# Editing an antibody Fv against sulfurtransferase TusA

The starting design is an antibody Fv that sits against a mostly helical face of TusA, a sulfurtransferase from Hyphomicrobiales. All structures and binding outcomes here come from computation, not experiment.

Target: MIFGVSSTSLDLRGLNCPLPVLRTRKMLRRLAHGCRLIVECTDPLAVIDIPHLLRETGDTLEHQEASNGLFIFHIKRGKG

Starting design: VH: QVQLVQSGAEVKKPGSSVKVSCKASGYTFNKYYLHWVRQAPGQGLEWMGVIVPIFGITDYNQRFKGRVTITADESTSTAYMELSSLRSEDTAVYYCARSEGLLSGFEYWGQGTLVTVSS VL: DIVMTQTPLSLSVTPGQPASISCRSSRSLLLDDEEDRLHWYLQKPGQSPQLLIYKASNLYIGVPDRFSGSGSGTDFTLKISRVEAEDVGVYYCSQTLTTSVTFGQGTKLEIK

Structure prediction before any mutation:
């Protein structure tokens, strides 16, 4: 058991549609329920596709940020 | 309620252009993909292109190469499809349709707009 | 372009009997996330298409459960367990593997 908040980071900068969504879904399947995933993207279509993915999977988008072409998604793996 | 309401039927001469509108309501226009699909009389469905309104990003079926232009006006939640250099083969019903993601099915469709190109 | 081939192109069914429509793609529609980018639509006479099934086997909301989808990769099937009069129309499969969307030719379902 590691102390602190457990969170995994996924760097998808430079990848274009559909890769950010596909990689995010693949990573979410490997994470235990309740774990957090932080996804970094530069493809503006991720702003639409990641939230859509999470609606389909039942995972929670806790926060998203956008600044200077960088899009960051803070995701919590749900139990469903 | 999600609705896509299209402009009315048009009759056009060969060589002219047509611009069909698709007014969206009941959802956040910028957060979804909007596609155009046509159907010639008695025939199947043919995808024409897509727009991402928030960024103005478009992609087109290469079959229409240079003849189709898709635009959106965020302030009126309206998308437009313009087809130029019309031919009799362009006689069809033109639909707009919404998808939630780029690789998703099209869950809402407009009522269709008949464009007749008379030779 | 990804070619979508439907069989049969026309189907005449007695009410209450099952129906089955096949869709074959020229390429696998299965992506890295193990989801098939294959969808089914019904276009009733005089109407716009309506989504029935998305990603091969997921029933869209409000669609009766007598409809089901199966298959993966290149071969897909739409089934209607008991055909009803309101099921008349043309059925289309569609792929969204890439931005360049294509449809099958359509299968016309009629009641005999």
């Amino acid at each position: 058991m590691i102390f602190g908040v457990s969170s995994t980071s996924l760097d998808l900068r430079g990848l274009n549609c559909p890769l950010p969504v596909l990689r995010t879904r693949k990573m979410l399947r490997r994470l235990a329920h309740g774990c957090r995933l932080i996804v970094e993207c530069t493809d503006p279509l991720a702003v639409i596709d990641i939230p859509h993915l999470l609606r389909e999977t039942g995972d929670t988008l806790e926060h998203q940020e956008a600044s200077n072409g960088l899009f960051i998604f803070h995701i919590k793996r749900g139990k469903g | 309620q999600v609705q896509l309401v299209q402009s009315g039927a048009e009759v056009k001469k060969p060589g002219s252009s047509v611009k069909v509108s698709c007014k969206a309501s009941g959802y956040t226009f910028n957060k979804y993909y909007l596609h155009w699909v046509r159907q010639a009389p008695g025939q199947g469905l043919e995808w024409m292109g897509v727009i991402v309104p928030i960024f103005g990003i478009t992609d087109y079926n290469q079959r229409f190469k240079g003849r189709v232009t898709i635009t959106a006006d965020e302030s009126t939640s309206t998308a437009y499809m313009e087809l130029s250099s019309l031919r009799s083969e362009d006689t069809a019903v033109y639909y707009c349709a919404r998808s939630e993601g780029l690789l998703s099915g099209f869950e809402y469709w407009g009522q269709g707009t008949l464009v007749t190109v008379s030779s | 372009d990804i070619v979508m081939t439907q069989t049969p192109l026309s189907l005449s069914v007695t009410p209450g009997q099952p129906a089955s429509i096949s869709c074959r793609s020229s390429r696998s529609l299965l992506l890295d996330d193990e989801e098939d980018r294959l969808h089914w639509y019904l276009q009733k006479p005089g109407q716009s298409p309506q989504l029935l099934i998305y990603k091969a086997s997921n029933l869209y909301i409000g669609v009766p459960d007598r409809f089901s989808g199966s298959g993966s990769g290149t071969d897909f099937t739409l089934k209607i367990s008991r055909v009803e009069a309101e099921d008349v129309g043309v059925y289309y499969c569609s792929q969204t593997l890439t931005t360049s969307v294509t449809f099958g030719q359509g299968t016309k379902l009629e009641i005999k």

Heavy- and light-chain residues carry H: and L:, target residues have no prefix, and numbering is sequential along each chain.

H:Tyr33 lies against Leu45 and Ile48 and hydrogen-bonds to Asp49, while CDR-H2 covers Pro44 and Leu45. CDR-H3 reaches from His52 to the loop residues Cys17 and Pro18. CDR-L1 meets Leu22 and sets acidic side chains beside Arg25 and Arg29.

## The heavy-chain loops around Leu45 and His52

Step 1 is H:Gly101Met/L:Thr98Ser. The glycine only grazes Asp49 and His52, and the threonine has no lasting contact. The modelled interaction gets stronger, and this becomes the working design. Methionine rests against Asp49, His52 and Leu53, plausibly filling space that glycine leaves open. The serine stays off the target, though neither edit is tested alone.

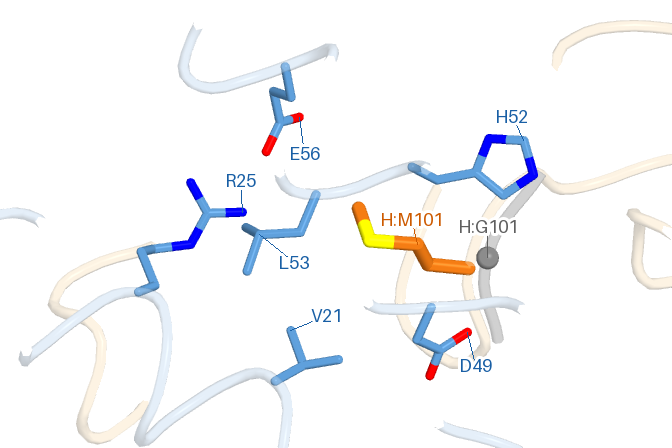
H:Gly101Met, old residue in gray and new in orange, with target residues including Asp49, His52 and Leu53 in blue. The close-ups each come from a single predicted structure, whose polar contacts are dashed; the text goes by what most predictions agree on, which may be fewer bonds.

Step 2, H:Ile57Phe/H:Leu102Ala, replaces an isoleucine that brushes Leu45 and a leucine that touches Cys17 and bonds to Asp49 through its backbone. The pair scores above the working design and is kept. Phenylalanine settles onto Leu45, while alanine meets Pro18 and retains the backbone hydrogen bond. Better nonpolar coverage may explain the gain.

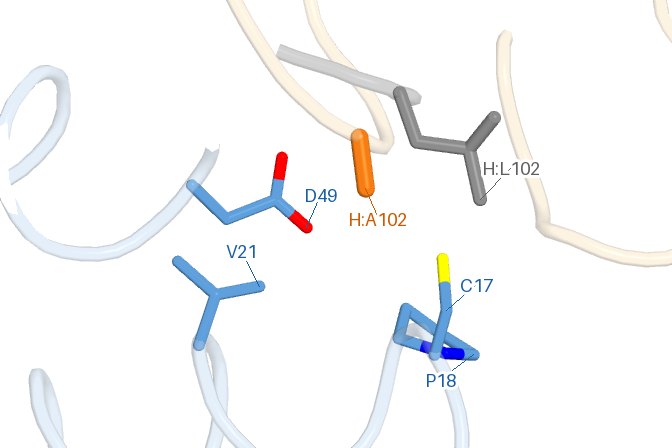
H:Leu102Ala beside Cys17, Pro18, Val21 and Asp49.

Step 3 makes H:Asn30Gly/H:Phe55Leu. The asparagine skims Ile48, and the ring contacts Pro44, Leu45 and Val47. The change is predicted to be helpful and carries forward. Glycine remains marginal, while leucine trades Val47 for Ile48, perhaps fitting this hydrophobic patch more closely.

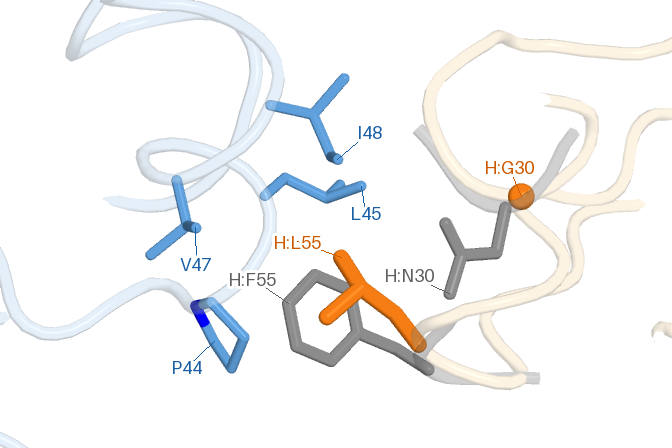
H:Asn30Gly/H:Phe55Leu with Pro44, Leu45, Val47 and Ile48.

Step 4, H:Phe57Ile/H:Met101Ser, alters the ring on Leu45 and the methionine against Asp49, His52 and Leu53. It scores about level, so the working design stays. Isoleucine touches Pro44 and Leu45, and serine keeps only His52. New contacts from H:Glu100 to His52, including a hydrogen bond, may offset the lost packing.

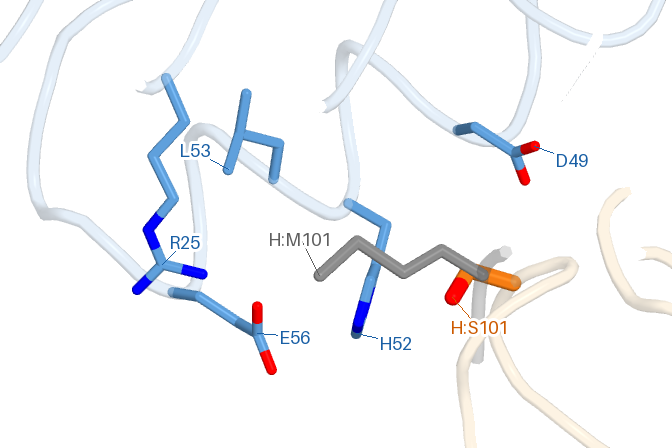
H:Met101Ser near Asp49, His52 and Leu53.

## The Pro18 loop and the neighboring helices

Step 5 is H:Phe57Val/H:Leu103Phe, where the old ring touches Leu45 and the leucine touches Pro18 and Leu22. The modelled interaction gets much weaker, and the pair is dropped. Valine still reaches Leu45, while the new phenylalanine meets Val21 and Leu22 but not Pro18. Thinner cover of Leu45 or awkward bulk beside the loop could be responsible.

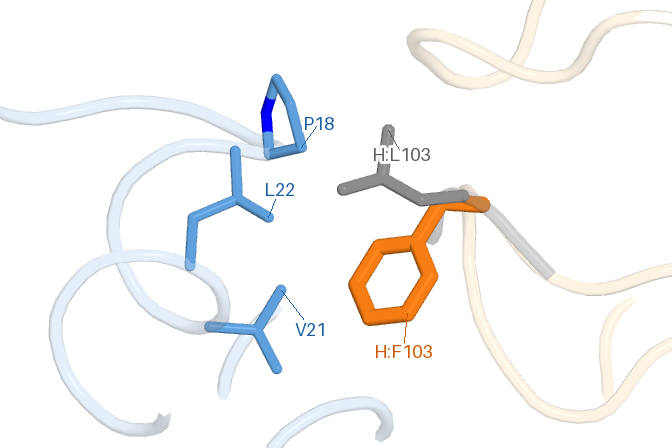
H:Leu103Phe with Pro18, Val21 and Leu22.

Step 6, H:Gly30Asn/L:Glu35Pro, changes a glycine at the edge of Ile48 and a glutamate that lies along Arg25 and salt-bridges Arg29. It scores far below the working design. Neither new residue holds a contact, and L:Asp33 loses Leu22 and Arg25, suggesting that proline's constrained backbone disturbs CDR-L1.

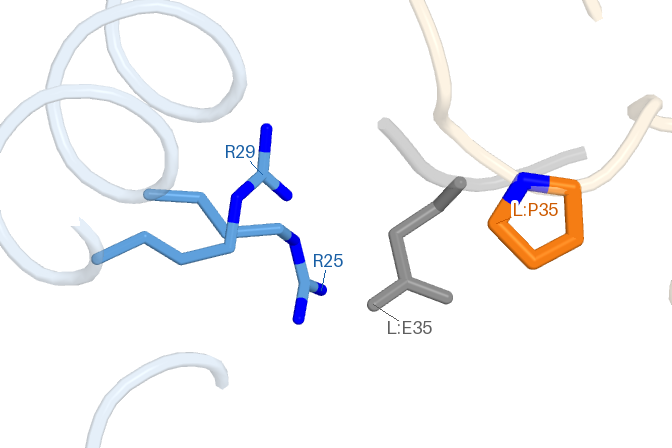
L:Glu35Pro with Arg25 and Arg29.

Step 7 tries H:Leu55Ile/H:Ala102Ile. The leucine covers Pro44, Leu45 and Ile48, and the alanine's backbone bonds to Asp49. The pair is predicted to be harmful and is set aside. H:Ile55 misses Ile48, while H:Ile102 keeps the bond and presses against Cys17, Val21 and Asp49. Those added contacts may reflect crowding.

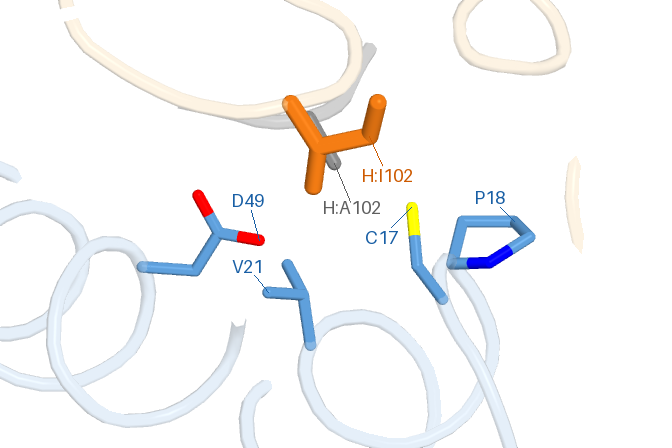
H:Ala102Ile among Cys17, Pro18, Val21 and Asp49.

Step 8 is H:Tyr33Met/H:Leu103Tyr. The old tyrosine contacts Leu45 and Ile48 and hydrogen-bonds to Asp49; the leucine meets Pro18 and Leu22. The result scores far below the working design. H:Tyr103 reaches Cys17, Pro18 and Val21, but methionine finds no stable partner. Losing both ring packing and a hydrogen bond at H:33 is a likely cost.

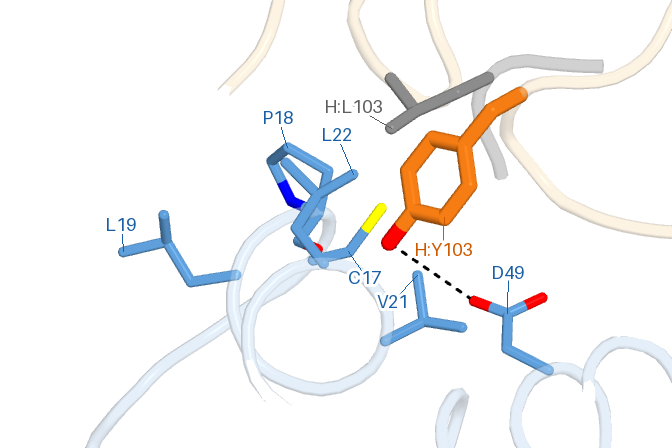
H:Leu103Tyr near Cys17, Pro18, Val21 and Leu22.

## CDR-L1 and the Leu45 patch

Step 9, H:Tyr33Ala/L:Glu34Tyr, removes the same tyrosine and a glutamate that scarcely reaches Arg29. The modelled interaction weakens, and the edits are discarded. The binder shifts, with L:Tyr34 against Leu22 and Lys26 and hydrogen-bonded to Arg29. That apparently cannot make up for an alanine that only brushes Ile48.

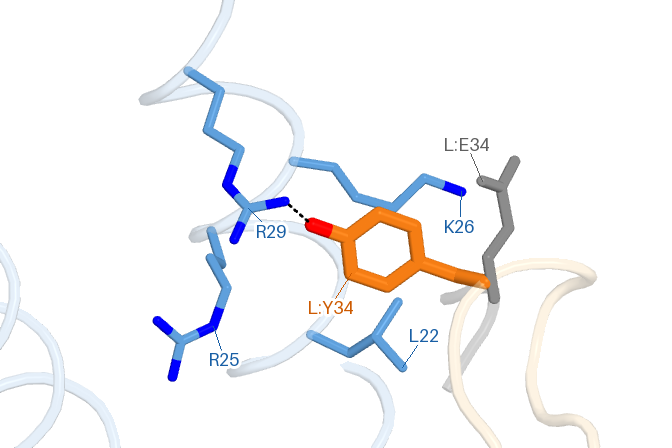
L:Glu34Tyr with Leu22, Lys26 and Arg29, the old binder laid onto the new pose.

Step 10 makes H:Phe57Tyr/L:Leu31His, at residues touching Leu45 and Leu22 respectively. It scores below the working design. Both contacts persist, so they do not explain the loss. Polar groups may simply be costly to bury against these leucines.

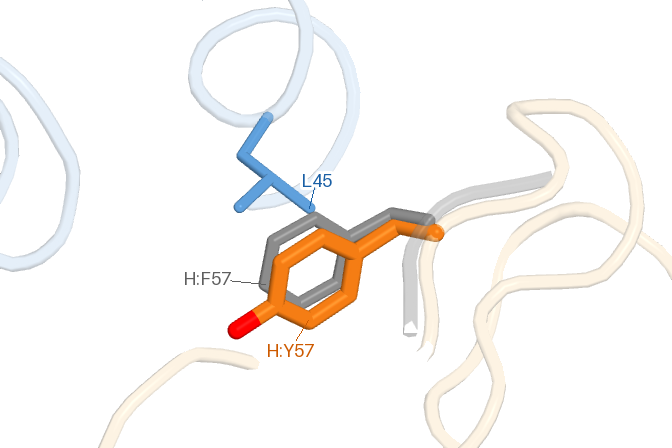
H:Phe57Tyr beside Leu45.

Step 11, H:Leu55Ile/L:Glu35Tyr, revisits the leucine on Pro44, Leu45 and Ile48 and the glutamate at Arg25 and Arg29. It is predicted to be harmless but is not adopted. Isoleucine again misses Ile48, and tyrosine lies along Arg25 without a salt bridge. That bridge therefore looks dispensable, and H:Ile102 becomes the likelier problem in step 7.

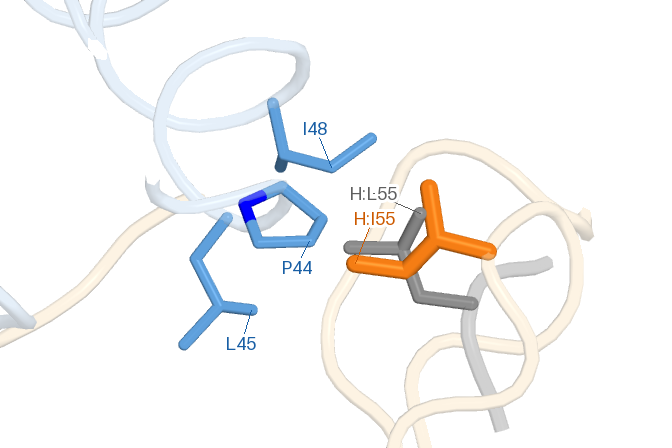
H:Leu55Ile with Pro44, Leu45 and Ile48.

## CDR-L3

Step 12 is L:Thr96Asn/L:Val101Ala, at two residues with no persistent target contact. The modelled interaction gets stronger, making this the working design. Neither replacement engages the target, so direct contacts give no explanation. H:Glu100 now rests against His52, which might reflect an indirect adjustment of the loops.

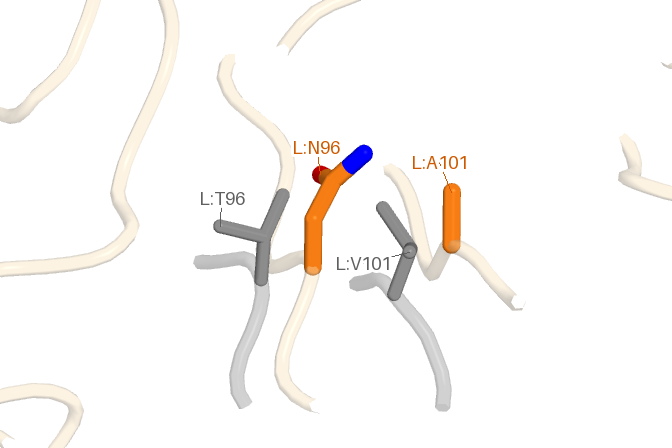
L:Thr96Asn/L:Val101Ala, with no target residue near enough to draw.

## The Leu22 and Asp49 helices

Step 13, H:Tyr33His/L:Glu34Ile, replaces the tyrosine at Leu45, Ile48 and Asp49 and a glutamate now salt-bridged to Arg29. The pair is predicted to be harmful and is dropped. In a shifted pose, histidine keeps Leu45 and the Asp49 hydrogen bond, while isoleucine meets Leu22, Arg23 and Lys26. The lost Ile48 contact and salt bridge may both matter.

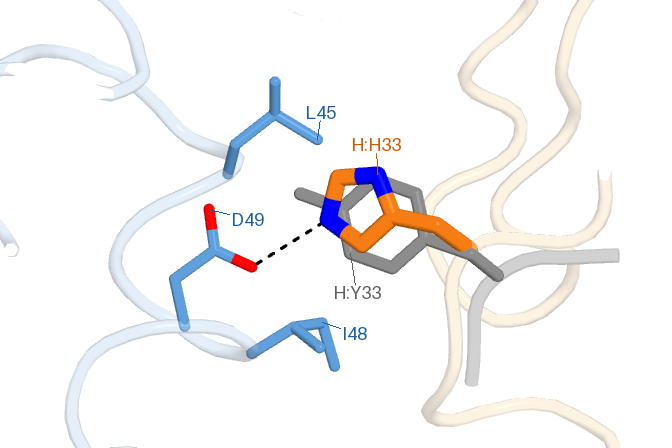
H:Tyr33His with Leu45, Ile48 and Asp49.

Step 14 applies H:Phe57Ser/L:Leu31Gly to side chains covering Leu45 and Leu22. It scores far below the working design. Neither small replacement holds on to the target, and H:Tyr33 also loses Leu45, probably leaving both hydrophobic patches poorly covered.

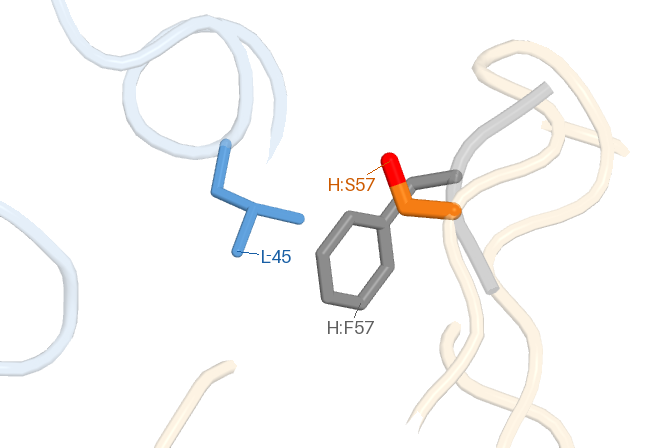
H:Phe57Ser and Leu45.

Step 15 is H:Tyr33His/L:Arg37Gln. The tyrosine engages Leu45, Ile48 and Asp49, and the arginine sits near the like-charged Arg25. The modelled interaction gets weaker, so the working design stands. Glutamine removes that charge pairing and makes no contact, while histidine keeps only the Asp49 hydrogen bond. The bond alone seems a poor substitute for tyrosine's packing.

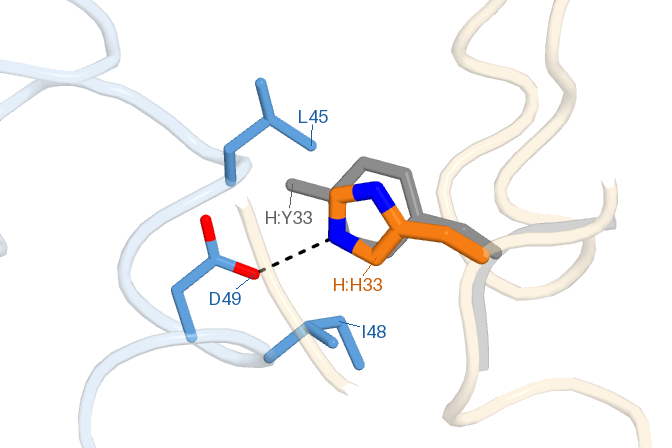
H:Tyr33His shown beside Leu45, Ile48 and Asp49.

Step 16, H:Leu55Phe/H:Met101Arg, changes the leucine on Pro44, Leu45 and Ile48 and the methionine among Val21, Asp49, His52 and Leu53. It is predicted to be very harmful and is not kept. Phenylalanine swaps Leu45 for Val47, and arginine gains a salt bridge to Glu56 but loses Val21. Placing a charge in this partly nonpolar site may cost more than the bridge returns, though the phenylalanine could contribute too.

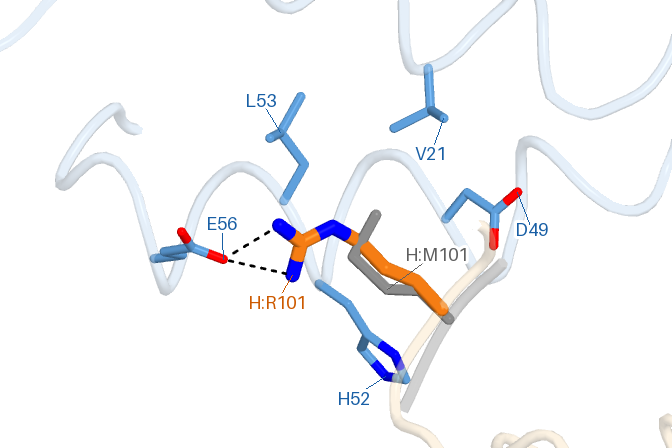
H:Met101Arg with Val21, Asp49, His52, Leu53 and Glu56.

Step 17 makes H:Lys31His/L:Leu97Met, where lysine leans on Ile48 and leucine grazes Pro18. The modelled interaction is essentially unchanged, and the edits are left out. Methionine stays marginal, while histidine exchanges the Ile48 contact for a backbone hydrogen bond with His52, possibly an even trade.

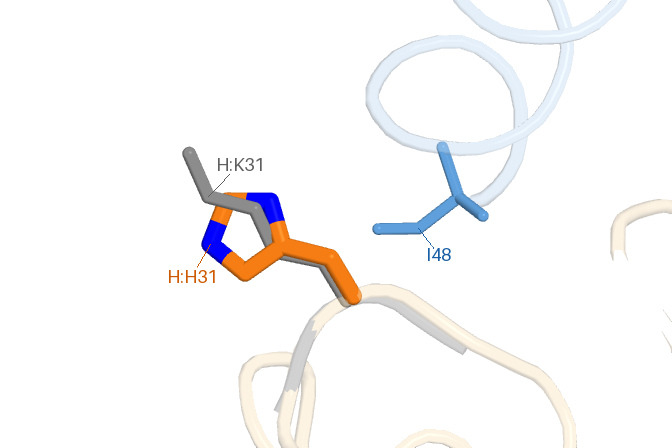
H:Lys31His near Ile48.

## The whole interface

The best design is the one from step 12, which scores far above the start in predicted binding. It carries H:Asn30Gly/H:Phe55Leu/H:Ile57Phe/H:Gly101Met/H:Leu102Ala and L:Thr96Asn/L:Thr98Ser/L:Val101Ala.

Final design: VH: QVQLVQSGAEVKKPGSSVKVSCKASGYTFGKYYLHWVRQAPGQGLEWMGVIVPILGFTDYNQRFKGRVTITADESTSTAYMELSSLRSEDTAVYYCARSEMALSGFEYWGQGTLVTVSS VL: DIVMTQTPLSLSVTPGQPASISCRSSRSLLLDDEEDRLHWYLQKPGQSPQLLIYKASNLYIGVPDRFSGSGSGTDFTLKISRVEAEDVGVYYCSQNLSTSATFGQGTKLEIK

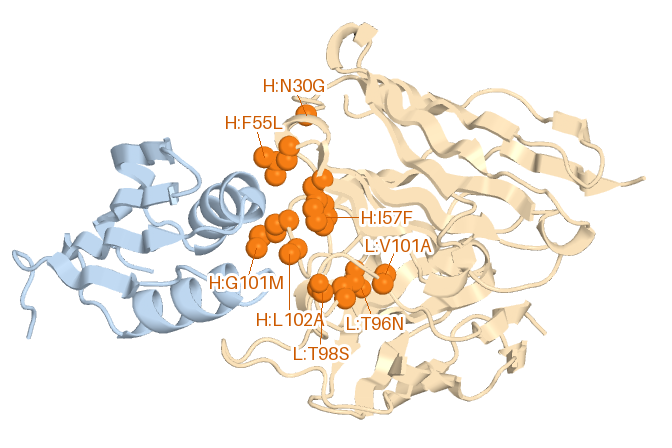
The final complex, with the target pale blue, the binder pale orange and side chains that differ from the start as orange spheres.

Because every step pairs two edits, preferences at single positions are inferences. The predictions favor tyrosine at H:33, combining packing on Leu45 and Ile48 with a hydrogen bond to Asp49. They favor nonpolar cover around it from H:Leu55 and H:Phe57. In CDR-H3 they favor methionine at H:101, though serine is tolerated in one pairing, a small H:102 whose backbone bonds to Asp49, and leucine at H:103 against Pro18.

On the light chain, they favor L:Leu31 over Leu22 and acidic residues at L:33 to L:35 facing Arg25 and Arg29, with tyrosine also tolerated at L:35. L:Asn96 and L:Ala101 are favored together despite lacking direct contact.

The predictions argue against replacing H:Tyr33, adding bulk at H:102, or introducing aromatics at H:103, arginine at H:101 or proline at L:35. They also disfavor tiny or polar side chains over the target's Leu22 and Leu45.